The target is the eukaryotic small ribosomal subunit protein uS15.

Target sequence: MGAMHSRGKGISSSALPYKRTPPTWLKTAASDVEEMITKAAKKGQMPSQIGVLLRDQHGIPLVKSVTGSKILRILKAHGLAPEIPEDLYFLIKKAVAIRKHLERNRKDKDSKFRLILVESRIHRLARYYKRTKKLPPTWKYESTTASTLVA

Starting minibinder: GELSPEERRELAEVRRKGRELFDLIYDPDDDEGFDETMRLFRERAGDDRYLDMILDVAEELRAAA

Folding the sequences together gives this model.
Amino acid sequence: MGAMHSRGKGISSSALPYKRTPPTWLKTAASDVEEMITKAAKKGQMPSQIGVLLRDQHGIPLVKSVTGSKILRILKAHGLAPEIPEDLYFLIKKAVAIRKHLERNRKDKDSKFRLILVESRIHRLARYYKRTKKLPPTWKYESTTASTLVA
Amino acid sequence: GELSPEERRELAEVRRKGRELFDLIYDPDDDEGFDETMRLFRERAGDDRYLDMILDVAEELRAAA
């Protein structure tokens, strides 16, 4: 029978300060990272470039682990997200650069062909993004005005 | 042959580039994508015979696929 004094010291119902919020240092670090992201985006850097910047210069390997959100989602919340997906943006930028080169080097047959290859990738990727609703179905790549889409 | 060595090298380059383009744009499940791409590039090529020859090679490979 032993001691029958086993009684409720387990009155943990009045457990003292239970915190339902994250620690403050985590919130402070997240806010600092978000500010770095928005500042980089305002300078024209794309999400992949921002990720490299945070890793190389600030030692932040995984933005989601600190902020709870991916870089692109953070940018969308601040109205700084790019209008077109990043991979499409860089393909268009490459096409614009080749086209500019061809204005001064019209006999460069290799560059003419490379432009075709890049534009083929643009068309395939745009078809994919229209199908997945990440681009409007009326979106169209126009080689003559493409420079206005990129910096 | 009747082709100069330089003409033979240029033709070989055209065939290589046509194959490269075909490999990039050919999808057995997406004939419409191939046709659309070829139409756009024929318009872009205009009277550029070198590009036309490259596009011709890609179409020959498509027909053989």
């Amino acid at each position: 029978m032993g001691a029958m004094h086993s009684r409720g010291k387990g009155i943990s119902s009045s457990a003292l300060p239970y915190k339902r919020t994250p620690p403050t240092w985590l919130k402070t670090a997240a806010s600092d990272v978000e500010e770095m992201i928005t500042k980089a985006a305002k300078k024209g850097q794309m999400p992949s470039q921002i990720g490299v910047l945070l890793r190389d210069q600030h030692g932040i390997p995984l933005v989601k682990s600190v902020t709870g959100s991916k870089i692109l989602r953070i940018l969308k919340a601040h109205g700084l997200a790019p209008e077109i997906p990043e991979d499409l943006y860089f393909l268009i930028k490459k096409a614009v650069a080749i086209r500019k080169h061809l204005e001064r080097n019209r006999k460069d047959k290799d560059s003419k062909f490379r432009l075709i290859l890049v534009e083929s990738r643009i068309h395939r990727l745009a078809r994919y993004y229209k199908r997945t609703k990440k681009l409007p179905p009326t979106w169209k790549y126009e080689s003559t005005t493409a420079s206005t889409l990129v910096a | 042959g009747e082709l100069s060595p330089e003409e033979r090298r240029e033709l070989a380059e055209v065939r290589r580039k046509g194959r490269e383009l075909f490999d990039l744009i050919y999808d057995p499940d997406d004939d419409e994508g191939f046709d659309e791409t070829m139409r756009l590039f024929r318009e872009r090529a205009g009277d550029d015979r070198y590009l036309d020859m490259i596009l011709d090679v890609a179409e020959e490979l498509r027909a053989a696929a």

Every gain, loss and tie described here, like every structure, is a computational estimate rather than a measurement.

The first mutant combines D30L and D48S, replacing two binder loop aspartates that form salt bridges with target R127 and K112, respectively. It is likely a far poorer binder than the starting design, which remains the parent sequence. No reliable binding pose emerges. Losing two acids beside a basic surface may matter, but the effects of the two replacements cannot be separated.

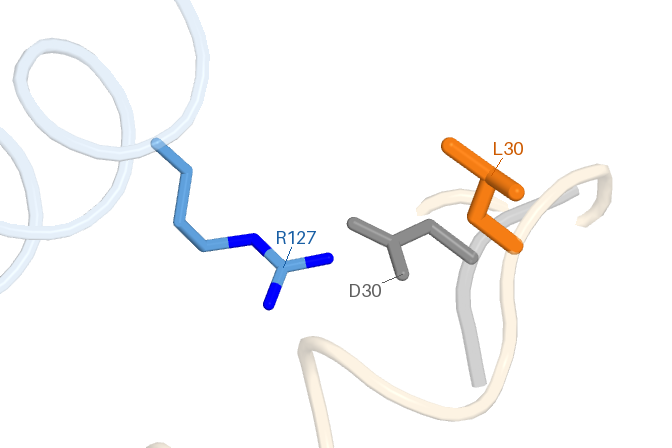
D30L overlaid on the parent's pose near target R127, with the old side chain gray, the new one orange and target residues blue. In every panel, a dashed line is a polar contact in that particular model; some don't hold up in repeat predictions, and the text doesn't count them.

K17R changes a lysine in binder helix 1 that pairs with target D110 and lies against F113. The prediction places it above the parent sequence, and it is carried forward. Arginine keeps both contacts and also packs against D110, so its broad, flat guanidinium group probably fits this surface more fully. The gain comes even though binder E13 now sits near the like-charged D110.

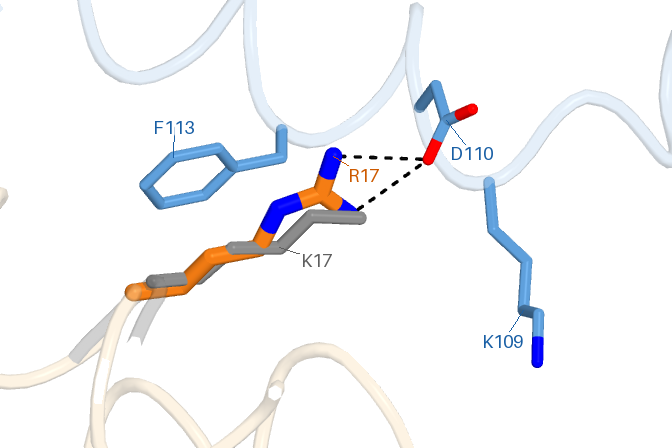
K17R with target K109, D110 and F113.

In helix 2, F41L replaces a ring that rests on target I116, E119 and S120. This presumably makes the binder superior to the parent sequence, and the replacement is kept. Leucine itself touches only I116, but binder I25 now meets target R124, binder T37 meets S120, and binder R44 hydrogen-bonds to S143, while binder L24 leaves S120. The smaller side chain may let the neighboring helices settle more closely onto the target.

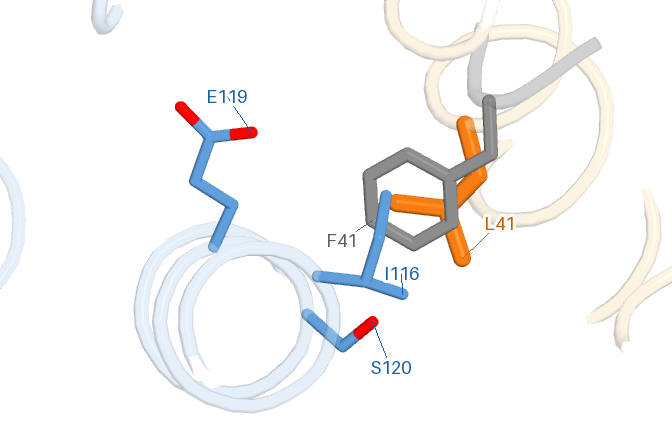
F41L with target I116, E119 and S120.

D30G removes the loop side chain that pairs with target R127. The mutant's predicted grip is about as tight as before, and the parent sequence stands. Glycine makes no lasting contact, and binder I25 loses target R124. The salt bridge therefore seems dispensable, at least when glycine takes its place.

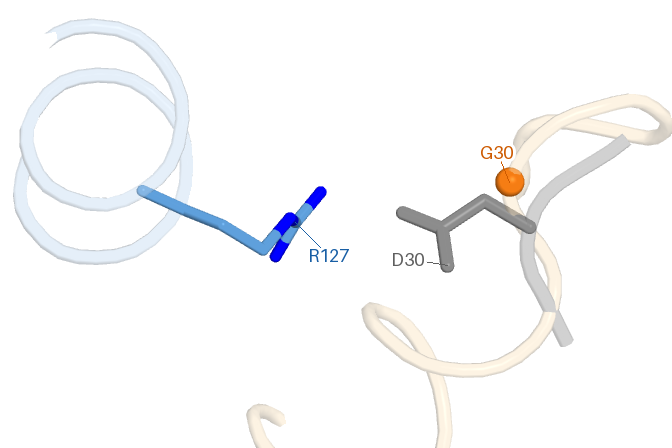
D30G with target R127.

L51E puts an acid in helix 3, where leucine lies against target K112 and I116. Predicted affinity drops sharply, and the replacement is discarded. The binder can no longer be placed with confidence. Although a lysine is nearby, this site probably needs nonpolar packing, and burying a carboxylate against I116 would be costly.

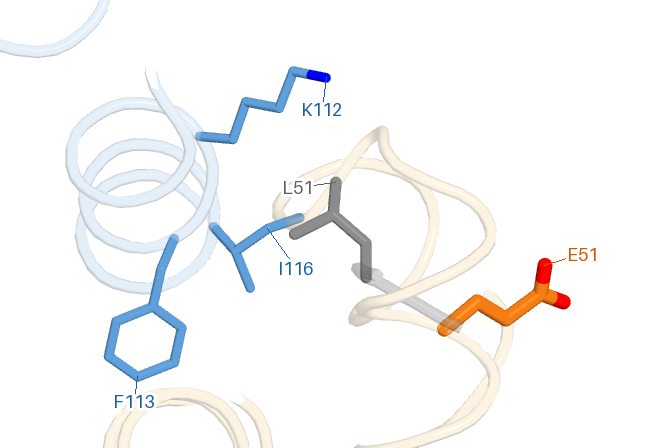
L51E overlaid on the parent's pose, with target K112, F113 and I116.

E20Y and L21V alter neighbors in helix 1, the first touching target F113 and the second I116 and L117. The change is expected to hurt binding and is not kept. Tyrosine still meets F113, but valine only grazes F113 and L117, and binder R17 stops packing against D110. Valine's shorter reach is a plausible cause, though neither replacement is tested alone.

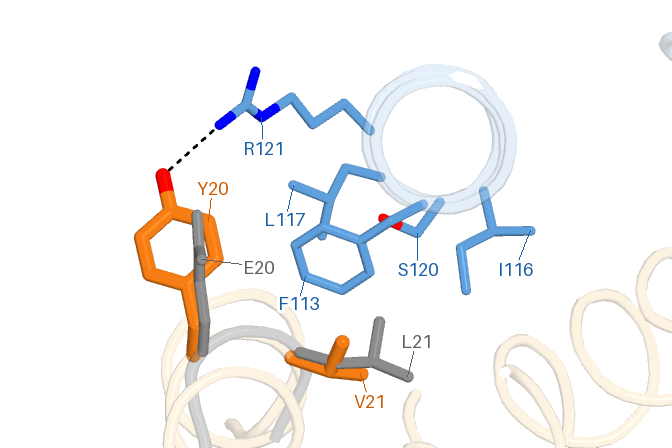
E20Y and L21V with target F113, I116, L117, S120 and R121.

Y50E replaces the helix 3 tyrosine that leans on target K109. The mutant is likely a poorer binder than the parent sequence, so Y50 stays. Glutamate hardly reaches K109, binder R17 loses its packing against D110, and binder R44 loses its bond to S143. New contacts, from binder D30 to target R131 and from R44 to target I116, do not compensate. A ring along the lysine's hydrocarbon stem seems more useful here than an opposite charge.

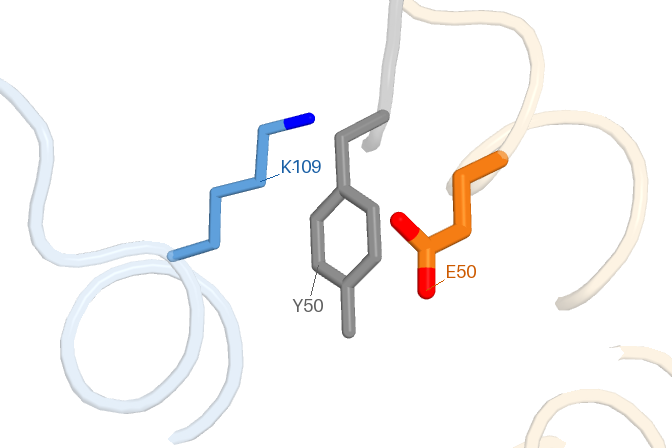
Y50E with target K109.

L24I reshapes a helix 1 residue that contacts target L117 and R121 and makes a backbone hydrogen bond to R124. The prediction puts it roughly level with the parent sequence, which is retained. Isoleucine keeps L117 and R121 and adds S120, without the hydrogen bond, while binder I25 shifts from target R124 to S120. Either aliphatic shape apparently serves.

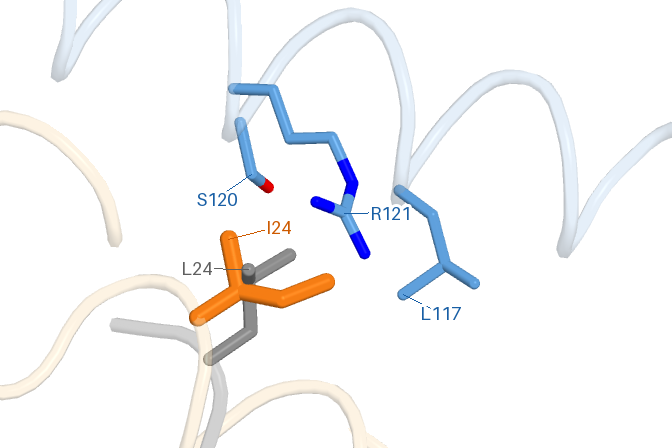
L24I with target L117, S120 and R121.

R17Y exchanges the helix 1 arginine that forms a salt bridge with target D110 and packs against both D110 and F113. This presumably leaves the binder far inferior to the parent sequence, and R17 is kept. Tyrosine still touches F113 but offers D110 only a hydrogen bond. Binder L41 also slips from target I116 to S120, and binder R44 loses S143. Taken with the lysine comparison, this suggests that positive charge matters at position 17.

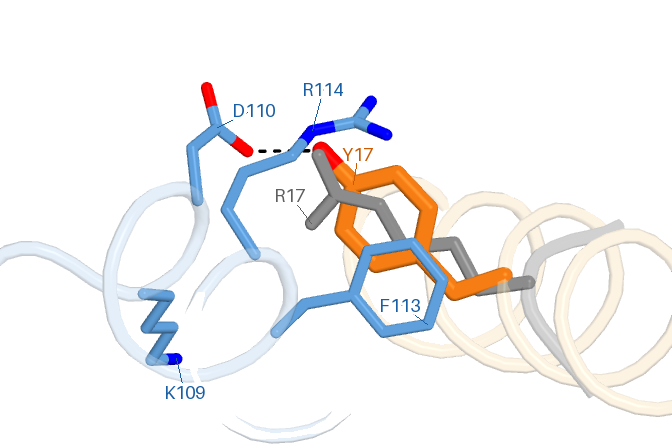
R17Y with target K109, D110, F113 and R114.

Y50Q puts a neutral amide in place of the helix 3 ring on target K109. The modelled grip is looser than before, so the parent sequence is unchanged. Glutamine only brushes K109, and again binder R17 loses its D110 packing and binder R44 its S143 bond. Since amide and acid both fall short, the missing ring is a likelier explanation than charge.

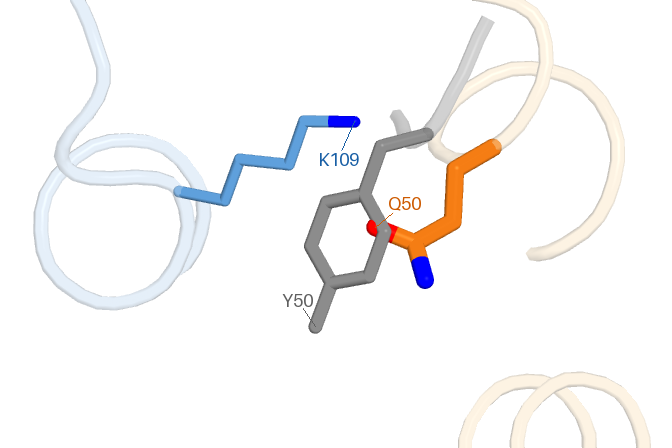
Y50Q with target K109.

The next mutant pairs R44S with L55F. In helix 2, binder R44 forms a salt bridge with target E119 and a hydrogen bond with S143, but sits near the positive R99. In helix 3, binder L55 has no lasting target contact. Predicted affinity goes up, and both replacements enter the parent sequence. Serine hydrogen-bonds to E119, phenylalanine reaches target I116, and binder L41 adds E119, S120 and H123, while binder L21 loses L117. Relief of charge repulsion and extra nonpolar packing could each contribute, and neither can be credited alone.

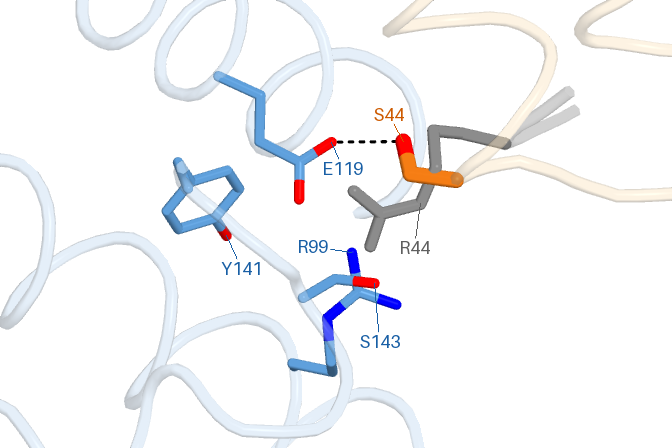
R44S with target R99, E119, Y141 and S143.

E10L removes a helix 1 salt bridge to target K109, while L40K replaces a helix 2 leucine resting on target H123. Together they are predicted to hurt binding severely and are dropped. No dependable pose is found. Both make the binder more positive against an already basic surface, which may explain the loss, but their separate effects are unknown.

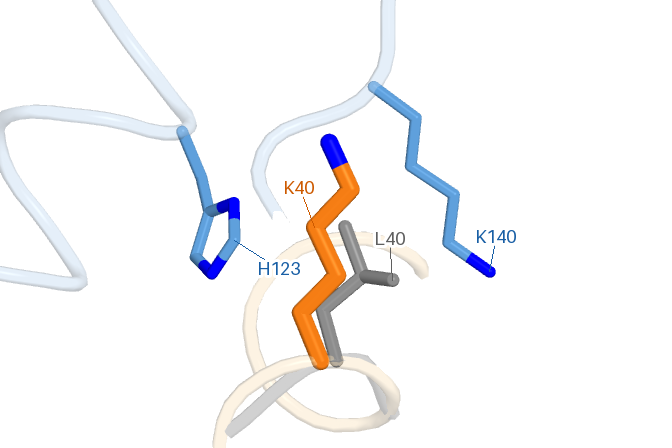
L40K overlaid on the parent's pose, with target H123 and K140.

L41V shortens the helix 2 residue that now touches target I116, E119, S120 and H123. The mutant is likely on par with the parent sequence, and leucine stays. Valine keeps the first three contacts, while both it and binder T37 lose H123. Binder L21 regains target L117 and binder S44 hydrogen-bonds to R99, perhaps balancing those losses.

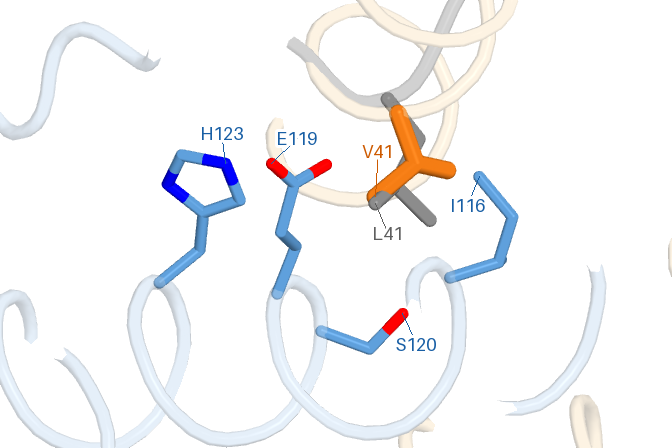
L41V with target I116, E119, S120 and H123.

D30W places a bulky ring at the loop position that pairs with target R127. The prediction ranks it far below the parent sequence, so it is set aside. The binder has no well-defined placement on the target. Because glycine was tolerated in an earlier parent, crowding or an altered loop shape seems likelier than the lost salt bridge alone.

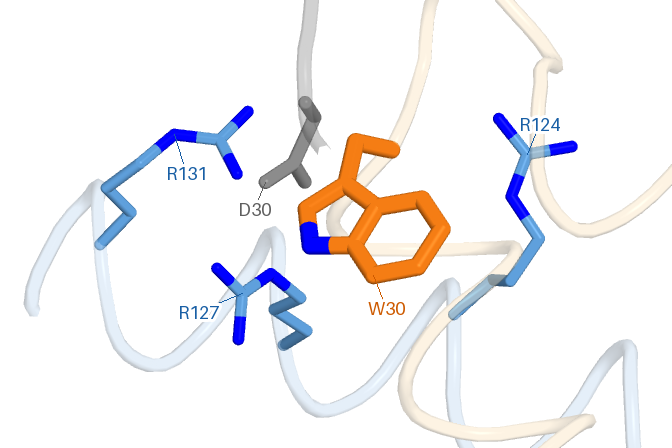
D30W overlaid on the parent's pose, with target R124, R127 and R131.

D30A and L51M together change the loop partner of target R127 and the helix 3 leucine against K112 and I116. They presumably make the binder far inferior to the parent sequence, and neither is kept. Without a trustworthy pose, contacts cannot explain the result. The loop may need a backbone shape that suits aspartate and glycine better than alanine, or flexible methionine may fit less well than leucine.

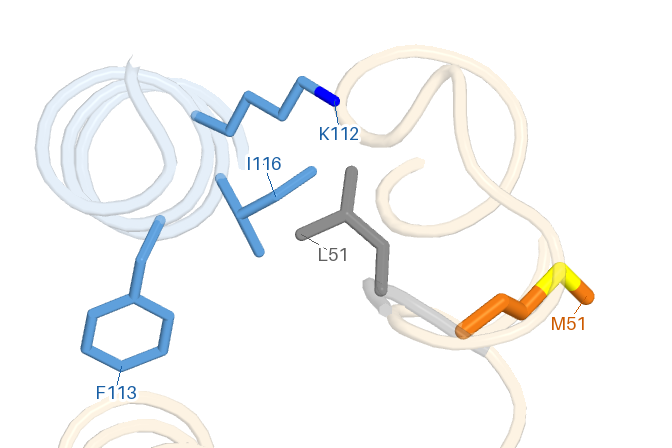
L51M overlaid on the parent's pose, with target K112, F113 and I116.

L24K and L41Y replace two leucines, one in helix 1 against target L117 and R121, the other in helix 2 against I116, E119, S120 and H123. The expected grip is much looser, and both leucines remain. No convincing bound arrangement appears. Lysine could be repelled by R121, and tyrosine could crowd a site where leucine outranks phenylalanine. Either or both may be responsible.

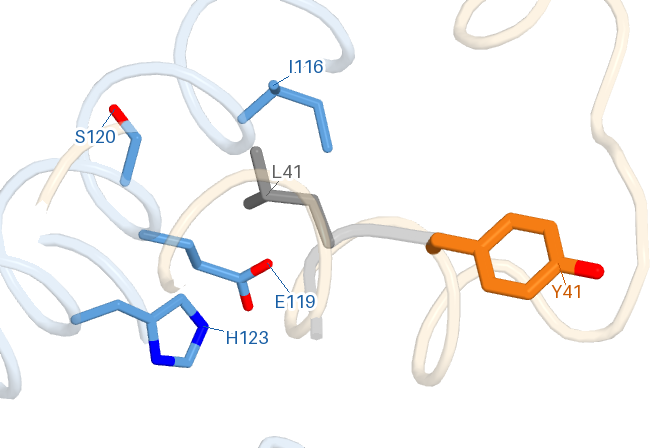
L41Y overlaid on the parent's pose, with target I116, E119, S120 and H123.

G33K adds a side chain where helix 2 just skims target R127, and F55Y adds a hydroxyl to the helix 3 ring on I116. Computed affinity falls steeply, and the parent sequence stands. The pose becomes uncertain. A positive charge near R127 and a hydroxyl buried against I116 are both possible causes, which this mutant does not distinguish.

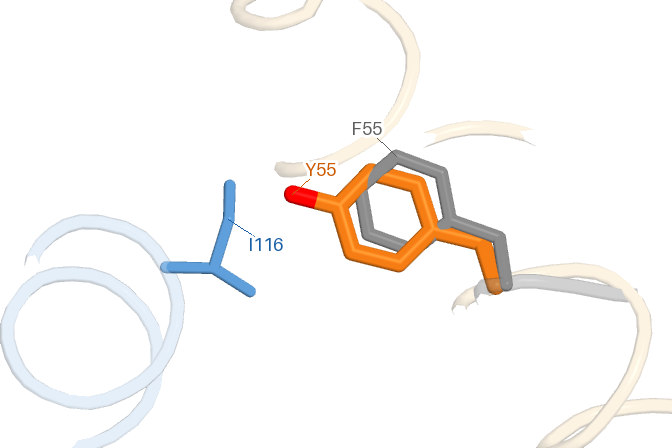
F55Y overlaid on the parent's pose, with target I116.

The best design overall carries K17R, F41L, R44S and L55F, and is predicted to bind far better than the starting design, with a confidently modelled interface.

Final sequence: GELSPEERRELAEVRRRGRELFDLIYDPDDDEGFDETMRLLRESAGDDRYLDMIFDVAEELRAAA

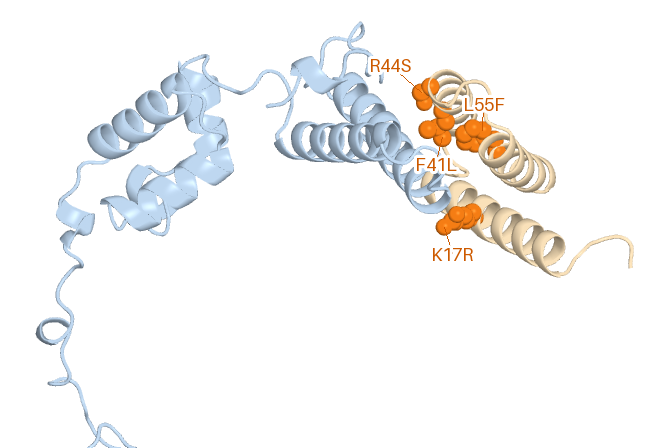
The whole final complex, with the target pale blue, the binder pale orange and the side chains that differ from the start as orange spheres.

The predictions favor a binder that covers the target's nonpolar patch at F113, I116 and L117. Binder L21, L41, L51 and F55 surround I116, binder R17, E20 and I54 meet F113, and binder L24 covers L117. Binder T37 and L40 extend the interface to target H123. Position 24 accepts leucine or isoleucine, and position 41 does best with leucine or valine. Among the residues tried, arginine is preferred at 17, facing target D110, and tyrosine at 50, along target K109. Serine at 44 and phenylalanine at 55 are supported as a pair.

Around this core, binder E10 pairs with target K109, D48 with target K112, and D30 and E36 with target R127, although position 30 also tolerates glycine. The predictions disfavor an acid at 51, tryptophan at 30, and losing either the charge at 17 or the ring at 50. Less certainly, since the evidence comes from double mutants, they also argue against shortening position 21, placing tyrosine at 41 or 55, and introducing lysine at 24, 33 or 40 beside the target's basic surface.